Client: The target is ribosome-binding factor A, a bacterial protein that helps the small ribosomal subunit mature.

Target sequence: MSRRIEQVNEILRSELANLITGNLEMDGCLITVISVKTSPDLRHARVSVSVLPEHLTGTALQEIRKKNSLFSRVLKKKLNLKLIPKFNWVVDANERYAAEINRAIDEMKNT

Starting minibinder, 68 residues: QLFEFVEAFSRLMGFSDEESEDLRRLVQYHYRIRLRNRPGGDPAERKRRVERQLARFFAPLIRRARRR

Computed backbone of the complex, before any changes:
């Protein structure tokens, strides 16, 4: 991965995390941006997130995707980029010990 | 302190030592990543901001756990 793409990944990770915190984080839902991997042609970026509790992951991804055009518009202006990659949002599910914690939280949040 | 809410939640939920340590590691993972995601500014203020974000997540859960 080139130095330019690494810099883009780092900037997007920071800026997307800031936008999610400002626009999407709500009581009882934690959304953490784990990584960004931008394609060499700068047209696509895979953005991995971790959501607590896990049962809210689908809802969180839906809400994030609803904000894609806002995120793209804000970032294009802020970063003075010729092109903003299309964001492909995916879950980072490598947290094995999160299952027990998510189950405990799910039990408390069932109404 | 960052992990006071982790210890409180673990106690209220009756977590084993192993479950408590897993929760601590999970919180430390998110703390480290979120701190890295927010560079710049006063380092102490950056840490406090991330700590508040994590506390906002746990505070409602602790209140609900106390009512169990």
């Amino acid at each position: 991965m080139s130095r330019r793409i690494e810099q883009v990944n780092e900037i997007l990770r920071s800026e997307l995390a800031n936008l999610i915190t400002g626009n999407l984080e709500m009581d009882g839902c934690l959304i953490t941006v784990i990584s960004v991997k931008t394609s060499p042609d700068l047209r696509h970026a895979r953005v991995s997130v971790s959501v607590l509790p896990e049962h809210l992951t689908g809802t969180a991804l839906q809400e994030i995707r609803k904000k894609n055009s806002l995120f793209s518009r804000v970032l294009k202006k802020k970063l003075n980029l010729k092109l903003i990659p299309k964001f492909n949002w995916v879950v980072d599910a490598n947290e094995r010990y999160a299952a027990e914690i998510n189950r405990a939280i799910d039990e408390m949040k069932n109404t | 302190q960052l992990f006071e809410f982790v210890e409180a939640f673990s106690r209220l939920m009756g977590f084993s030592d192993e479950e408590s340590e897993d929760l601590r590691r999970l919180v430390q993972y998110h703390y480290r990543i979120r701190l890295r995601n927010r560079p710049g500014g006063d380092p102490a203020e950056r840490k406090r901001r991330v700590e508040r974000q994590l506390a906002r997540f746990f505070a409602p859960l602790i209140r609900r756990a106390r009512r169990r």

Where does the binder sit?

Consultant: Its second helix lies across the target strand containing T32 and I34, and reaches the helix bearing R13 and S14. Its first and third helices meet target I101 to M108, and the third also covers target G28 to L30. All structures and binding outcomes here are computed predictions, not measurements.

Client: Binder R64, in the third helix, rests against target M108, hydrogen-bonds to its backbone and lies near K109. Does R64Q make this a better binder?

Consultant: Yes, it is predicted to, and this becomes the current lead. Q64 loses the hydrogen bond but stays against M108. Removing a positive charge beside target K109 probably relieves repulsion.

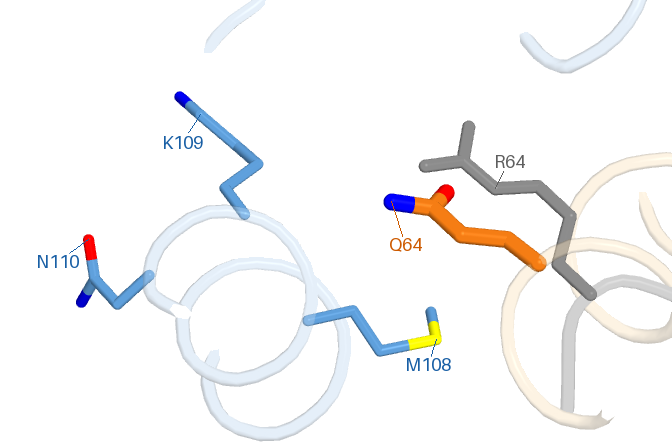
R64Q near target M108, K109 and N110, with the old side chain gray, the new one orange and target residues blue. Dashes in these pictures mark polar contacts in a single prediction; a bond that most other predictions lack is treated as absent in the text.

Client: Binder L26, in the second helix, contacts target L52, E95, Y97 and A98, while Q64 and the terminal R68 touch M108. Do L26P, Q64I and R68S together tend to improve or spoil binding?

Consultant: They are predicted to spoil it badly. P26 keeps only Y97, I64 stays on M108, and S68 has no lasting contact. Proline is my suspect, since it gives up packing and strains helices, but this step does not isolate it.

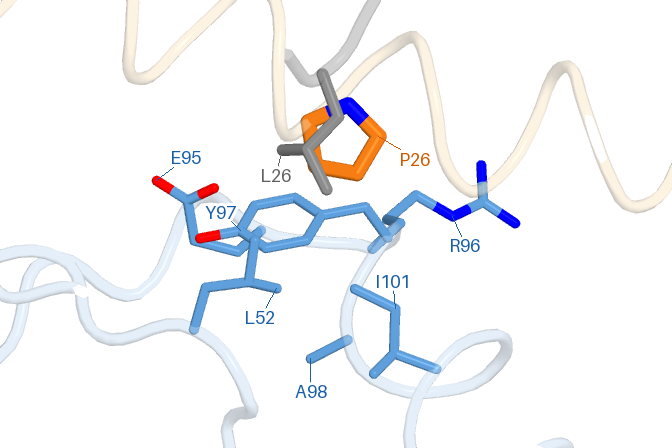
L26P with target L52, E95, Y97 and A98.

Client: In the second helix, binder R34 hydrogen-bonds to target T32 and the I31 backbone, and R36 to the I34 backbone beside R13. Binder F57 covers target G28 to L30, L52 and I101. Good or bad for binding: R34E, R36Q and F57V?

Consultant: Neither, in the prediction, so the lead stays. E34 still bonds to T32, Q36 only grazes R13, and V57 keeps that patch except I101. Less repulsion from target R13 might offset the lost contacts.

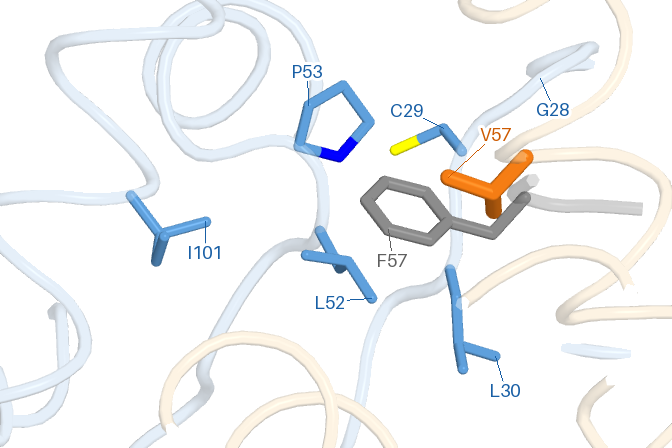
F57V with target G28, C29, L30, L52 and I101.

Client: Binder R34 also leans on target L30 while bonding to I31 and T32. Suppose R34N alone were present. Would this be a poorer binder?

Consultant: Yes, a far poorer one, as modelled. The binder moves, and N34 merely brushes target R13 and A17. Asparagine may be too short to hold the strand.

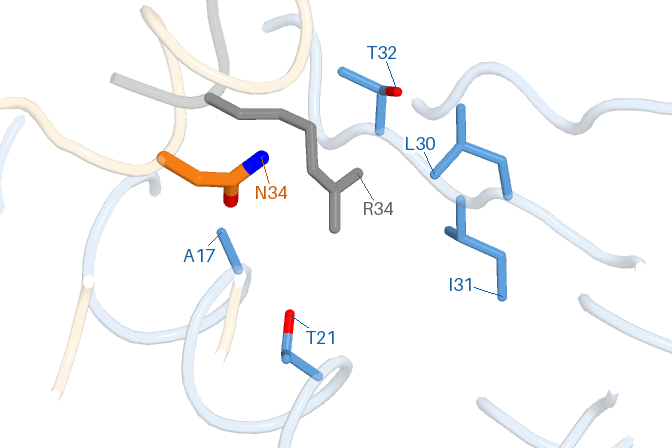
R34N with target A17, T21, L30, I31 and T32.

Client: Say we engineer R34H in place of that same strand-bonding arginine. Gain, loss or no real change?

Consultant: A large predicted loss. No reliable binding arrangement emerges, so I cannot describe new contacts. Histidine perhaps cannot reproduce the hold on target T32.

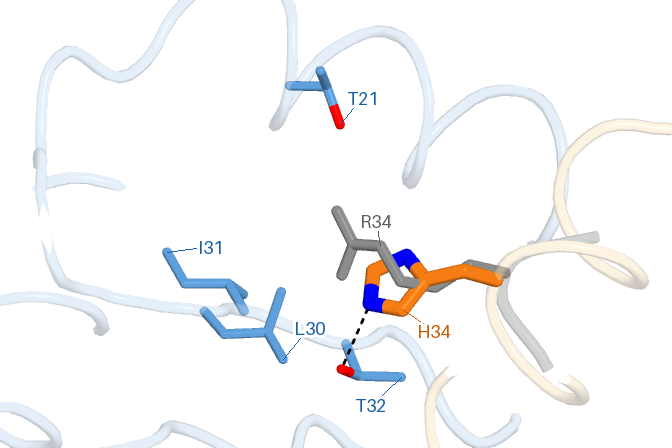
R34H with target T21, L30, I31 and T32.

Client: Binder R25 lies against target Y97, binder Y29 against I34, and binder R56 forms salt bridges with E25 and D27. Do R25Y, Y29F and R56H strengthen or weaken the complex?

Consultant: They are predicted to weaken it greatly. Y25 and F29 keep the same partners, but H56 has none. Losing the salt bridges to that acidic stretch is a plausible cause, though any of these mutations could contribute.

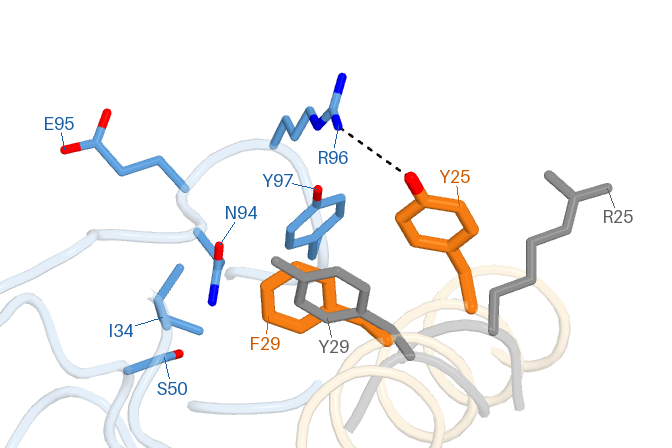
Y29F and R25Y with target I34, S50, E95 and Y97.

Client: Does R25A alone, trimming the second-helix side chain that meets target Y97, make a better binder?

Consultant: No, a much worse one by prediction. A25 still touches Y97. Binder F9 loses target I101 and A104 while other contacts form, but these changes do not clearly explain the drop.

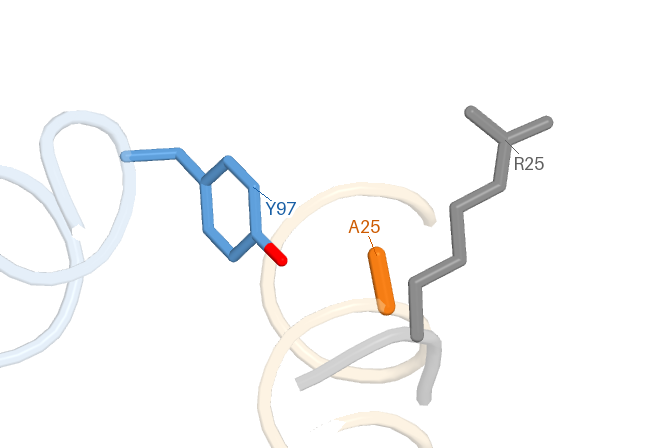
R25A beside target Y97.

Client: Binder M13 contacts target A104 and M108, and binder I33 contacts T32. Binder N37, late in the second helix, touches A17 and hydrogen-bonds with R13, S14 and the V33 backbone. Do M13A, I33E and N37F tend to improve or spoil binding?

Consultant: They spoil predicted binding severely, leaving no trustworthy placement. Shrinking a nonpolar contact, adding charge against the strand and removing a hydrogen-bonding amide could each hurt.

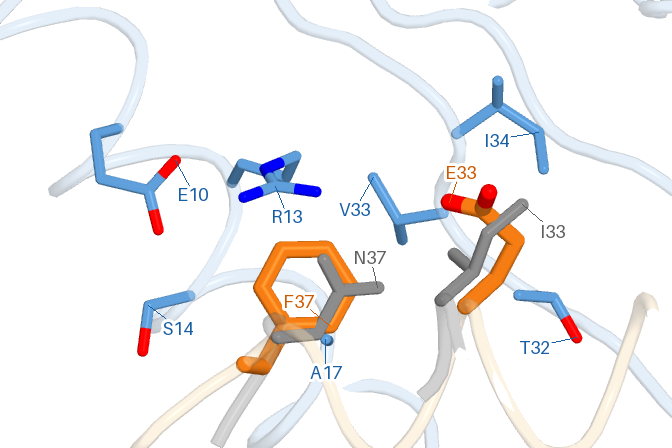
N37F and I33E with target R13, S14, A17, T32 and V33.

Client: Binder E19, early in the second helix, touches target E100 and forms a salt bridge with R103. Good or bad: E19S?

Consultant: Very bad, according to the prediction. S19 hydrogen-bonds to E100, but the salt bridge is gone. A small neutral side chain may be a poor substitute for that charge pairing.

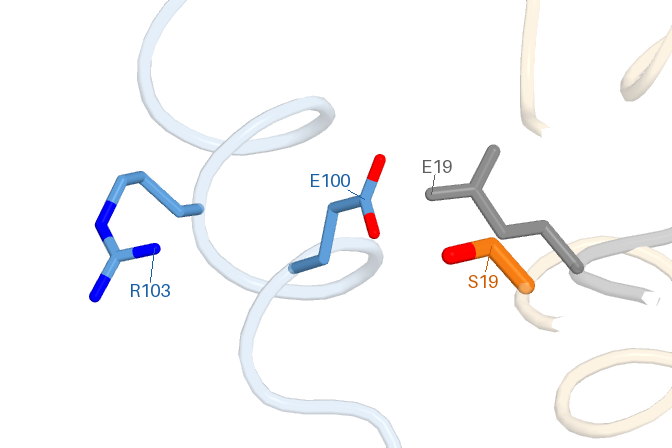
E19S with target E100 and R103.

Client: Its neighbour, binder E18, has no persistent target contact. Suppose E18R were present. Would the binder be poorer?

Consultant: No, it is expected to be about as good, and the lead is unchanged. R18 also stays clear of the target, which probably explains why reversing the charge matters so little.

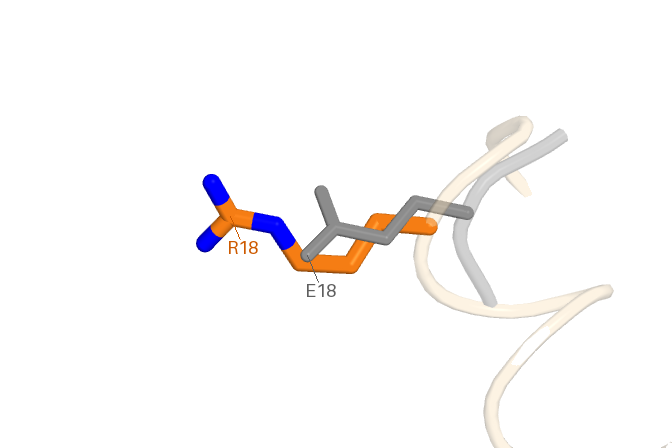
E18R, with no target residue near enough to draw.

Client: Binder P39, in the loop after the second helix, grazes target S14. In the third helix, Q53 brushes target T21 and L30, and P60 brushes D27 and G28. Say we engineer in P39R, Q53V and P60G. Gain, loss or no real change?

Consultant: A predicted gain, and all three carry forward into the current lead. R39 settles against S14, while V53 and G60 remain marginal contacts. Elsewhere, binder R34 adds a hydrogen bond to target T21, R63 pairs with D27, and R68 reaches T111. Replacing the prolines may let the binder fit more closely, but no single mutation can take the credit.

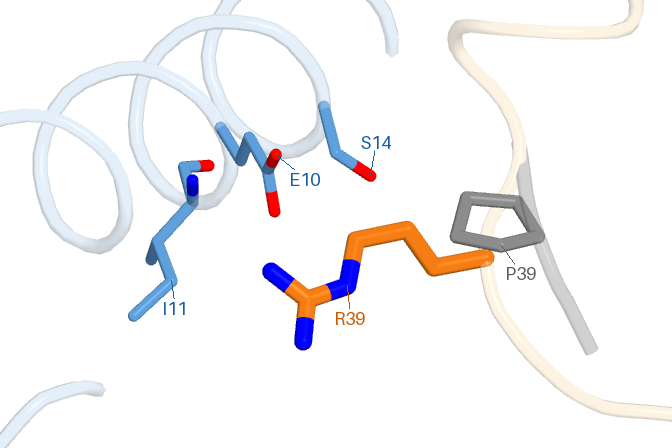
P39R with target E10, I11 and S14.

Client: Now binder R25 meets target Y97, R39 meets S14, and A65, in the third helix, meets M108. Do R25V, R39F and A65I strengthen or weaken the complex?

Consultant: They weaken the modelled complex sharply. V25 leaves Y97, F39 turns to target I11, and I65 hardly reaches M108. Binder R36 also loses its bond to the target I34 backbone. These nonpolar replacements may disturb the fit, though their effects cannot be separated.

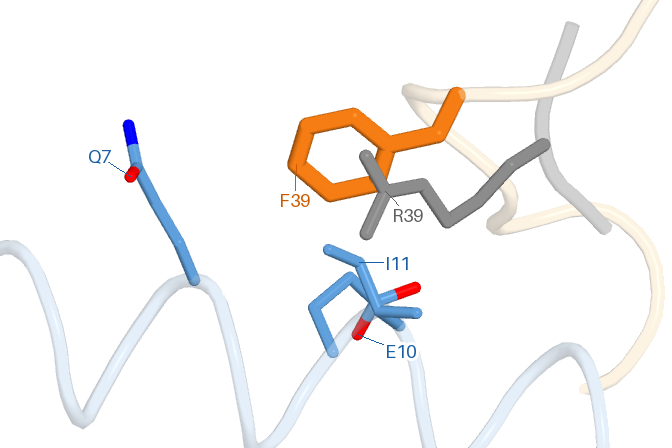
R39F near target Q7, E10 and I11, with the old binder laid onto the new pose.

Client: Binder L23, in the second helix, sits against target I101. Does L23Q make a better binder?

Consultant: No, the prediction is far worse. Q23 loses I101, the binder repositions, and binder M13 and F15 come away from target M108 and A104. Leucine probably secures a hydrophobic cluster that a polar amide suits poorly.

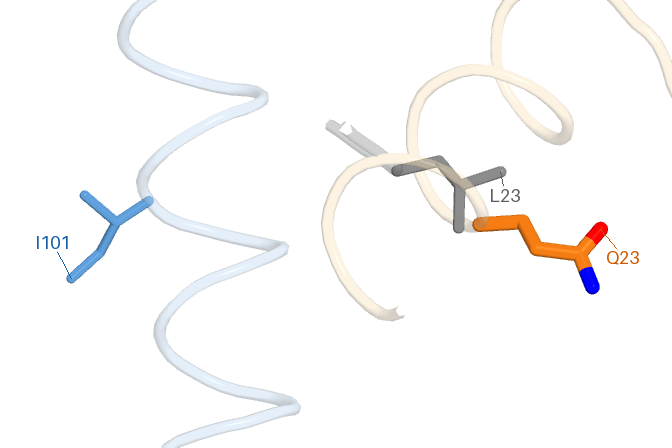
L23Q beside target I101.

Client: In the current lead, binder R25 still rests on target Y97. Does R25A on this background tend to improve or spoil binding?

Consultant: It seems to do neither in the prediction, so R25 stays. A25 keeps the Y97 contact. The same mutation was costly earlier, so the lead's added contacts may cushion it, but that is only an inference.

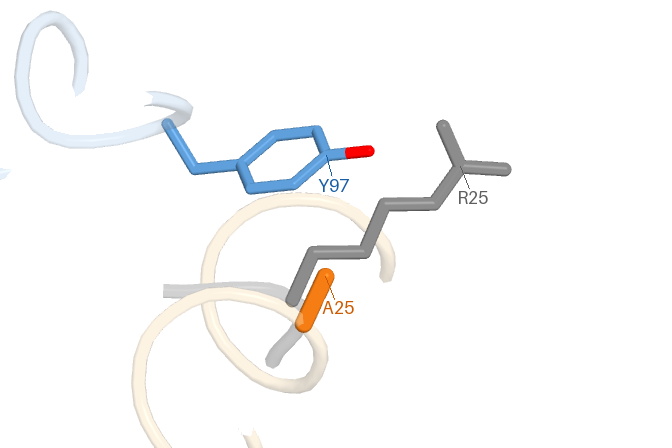
R25A next to target Y97.

Client: Binder E4, in the first helix, makes no regular contact. Binder Y29 now only skims target I34 and E95, and Q64 skims D27 and G28. Good or bad: E4D, Y29H and Q64A?

Consultant: Neither, as computed, and they are not kept. D4 and A64 are away from the target, and H29 lightly touches E95 and R96. These positions probably have little to lose in this lead.

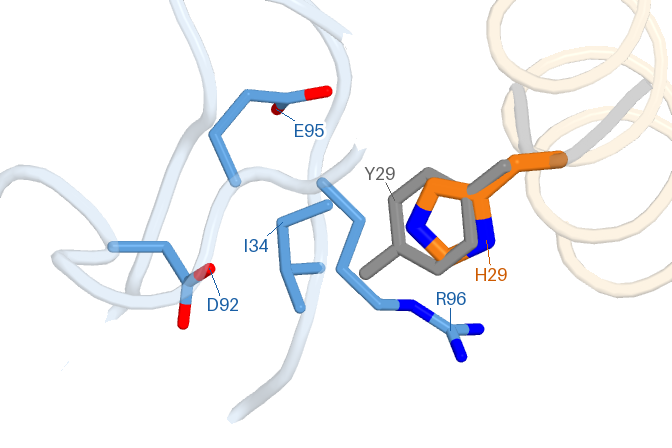
Y29H with target I34, D92, E95 and R96.

Client: Binder R34 now hydrogen-bonds to target T21, T32 and the I31 backbone. Suppose R34Y were present. Would the binder be poorer?

Consultant: No, it is predicted to be about as good, and the lead stands. Y34 lies against target L30 and T32 and keeps the I31 bond. Along with glutamate earlier, this suggests that staying engaged with the strand matters more than positive charge, although the backgrounds differ.

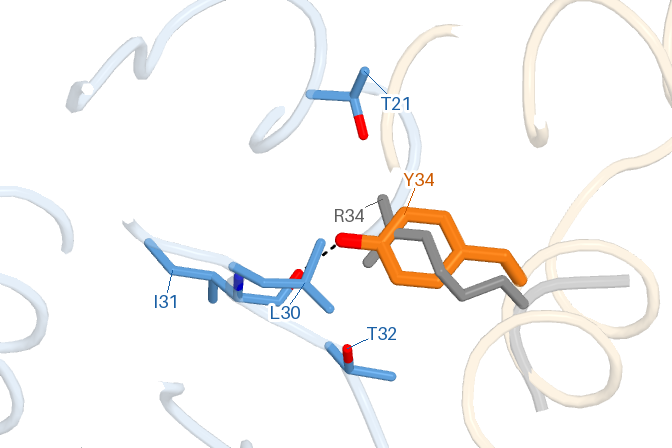
R34Y with target T21, L30, I31 and T32.

Client: Binder N37 still touches target A17 and bonds with R13, S14 and V33. Say we engineer N37F by itself. Gain, loss or no real change?

Consultant: A heavy predicted loss, with no dependable bound structure. Phenylalanine cannot make asparagine's side-chain hydrogen bonds and may crowd this polar junction. It could alone account for the earlier setback with M13A and I33E, whose own effects remain unknown.

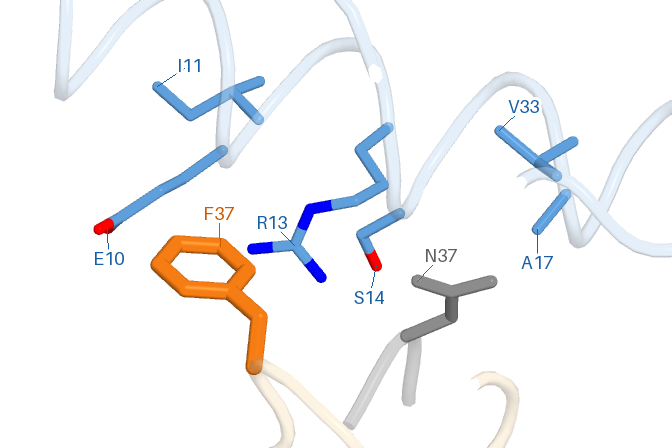
N37F near target R13, S14, A17 and V33, with the variant laid onto the earlier design's pose.

Client: Which design is best overall?

Consultant: The one carrying P39R, Q53V, P60G and R64Q. It is predicted to bind far better than the start, with a confidently modelled interface.

Final sequence: QLFEFVEAFSRLMGFSDEESEDLRRLVQYHYRIRLRNRRGGDPAERKRRVERVLARFFAGLIRQARRR

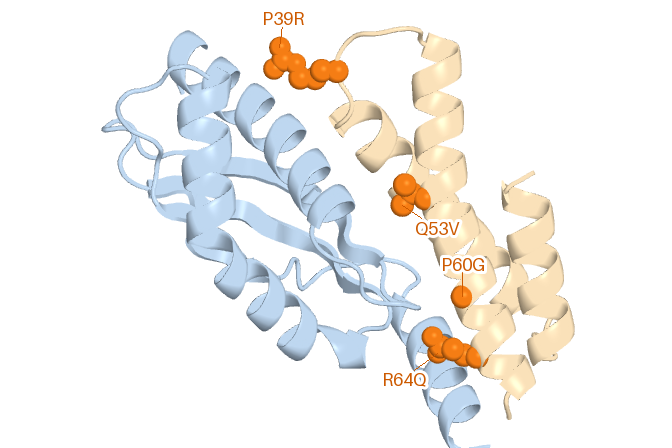
The whole final complex, with the target pale blue, the binder pale orange and side chains that differ from the start as orange spheres.

Client: What does this target want from a binder?

Consultant: The predictions favor a polar hold on the target's strand, flanked by hydrophobic packing. Binder position 37 suits a small amide linking target R13 and V33. Position 34 needs a side chain that stays engaged with target T32: arginine does, as do tyrosine and, alongside other mutations, glutamate.

They also favor leucine at binder 23 against target I101. Binder L26 and F57 cover the patch around target L52, and F9, M13 and A65 meet M108, although none is tested alone. Binder 64 does better with glutamine than arginine near target K109. Acidic E19 near target R103 looks worth keeping, and so, less certainly, does basic R56 near target D27. R39, V53 and G60 are favored as a set.

The predictions argue against phenylalanine at binder 37, asparagine or histidine at 34, glutamine at 23, serine at 19 and probably proline at 26. Trimming binder R25 is harmless in one background and costly in another, so any tolerance needs rechecking when the lead changes.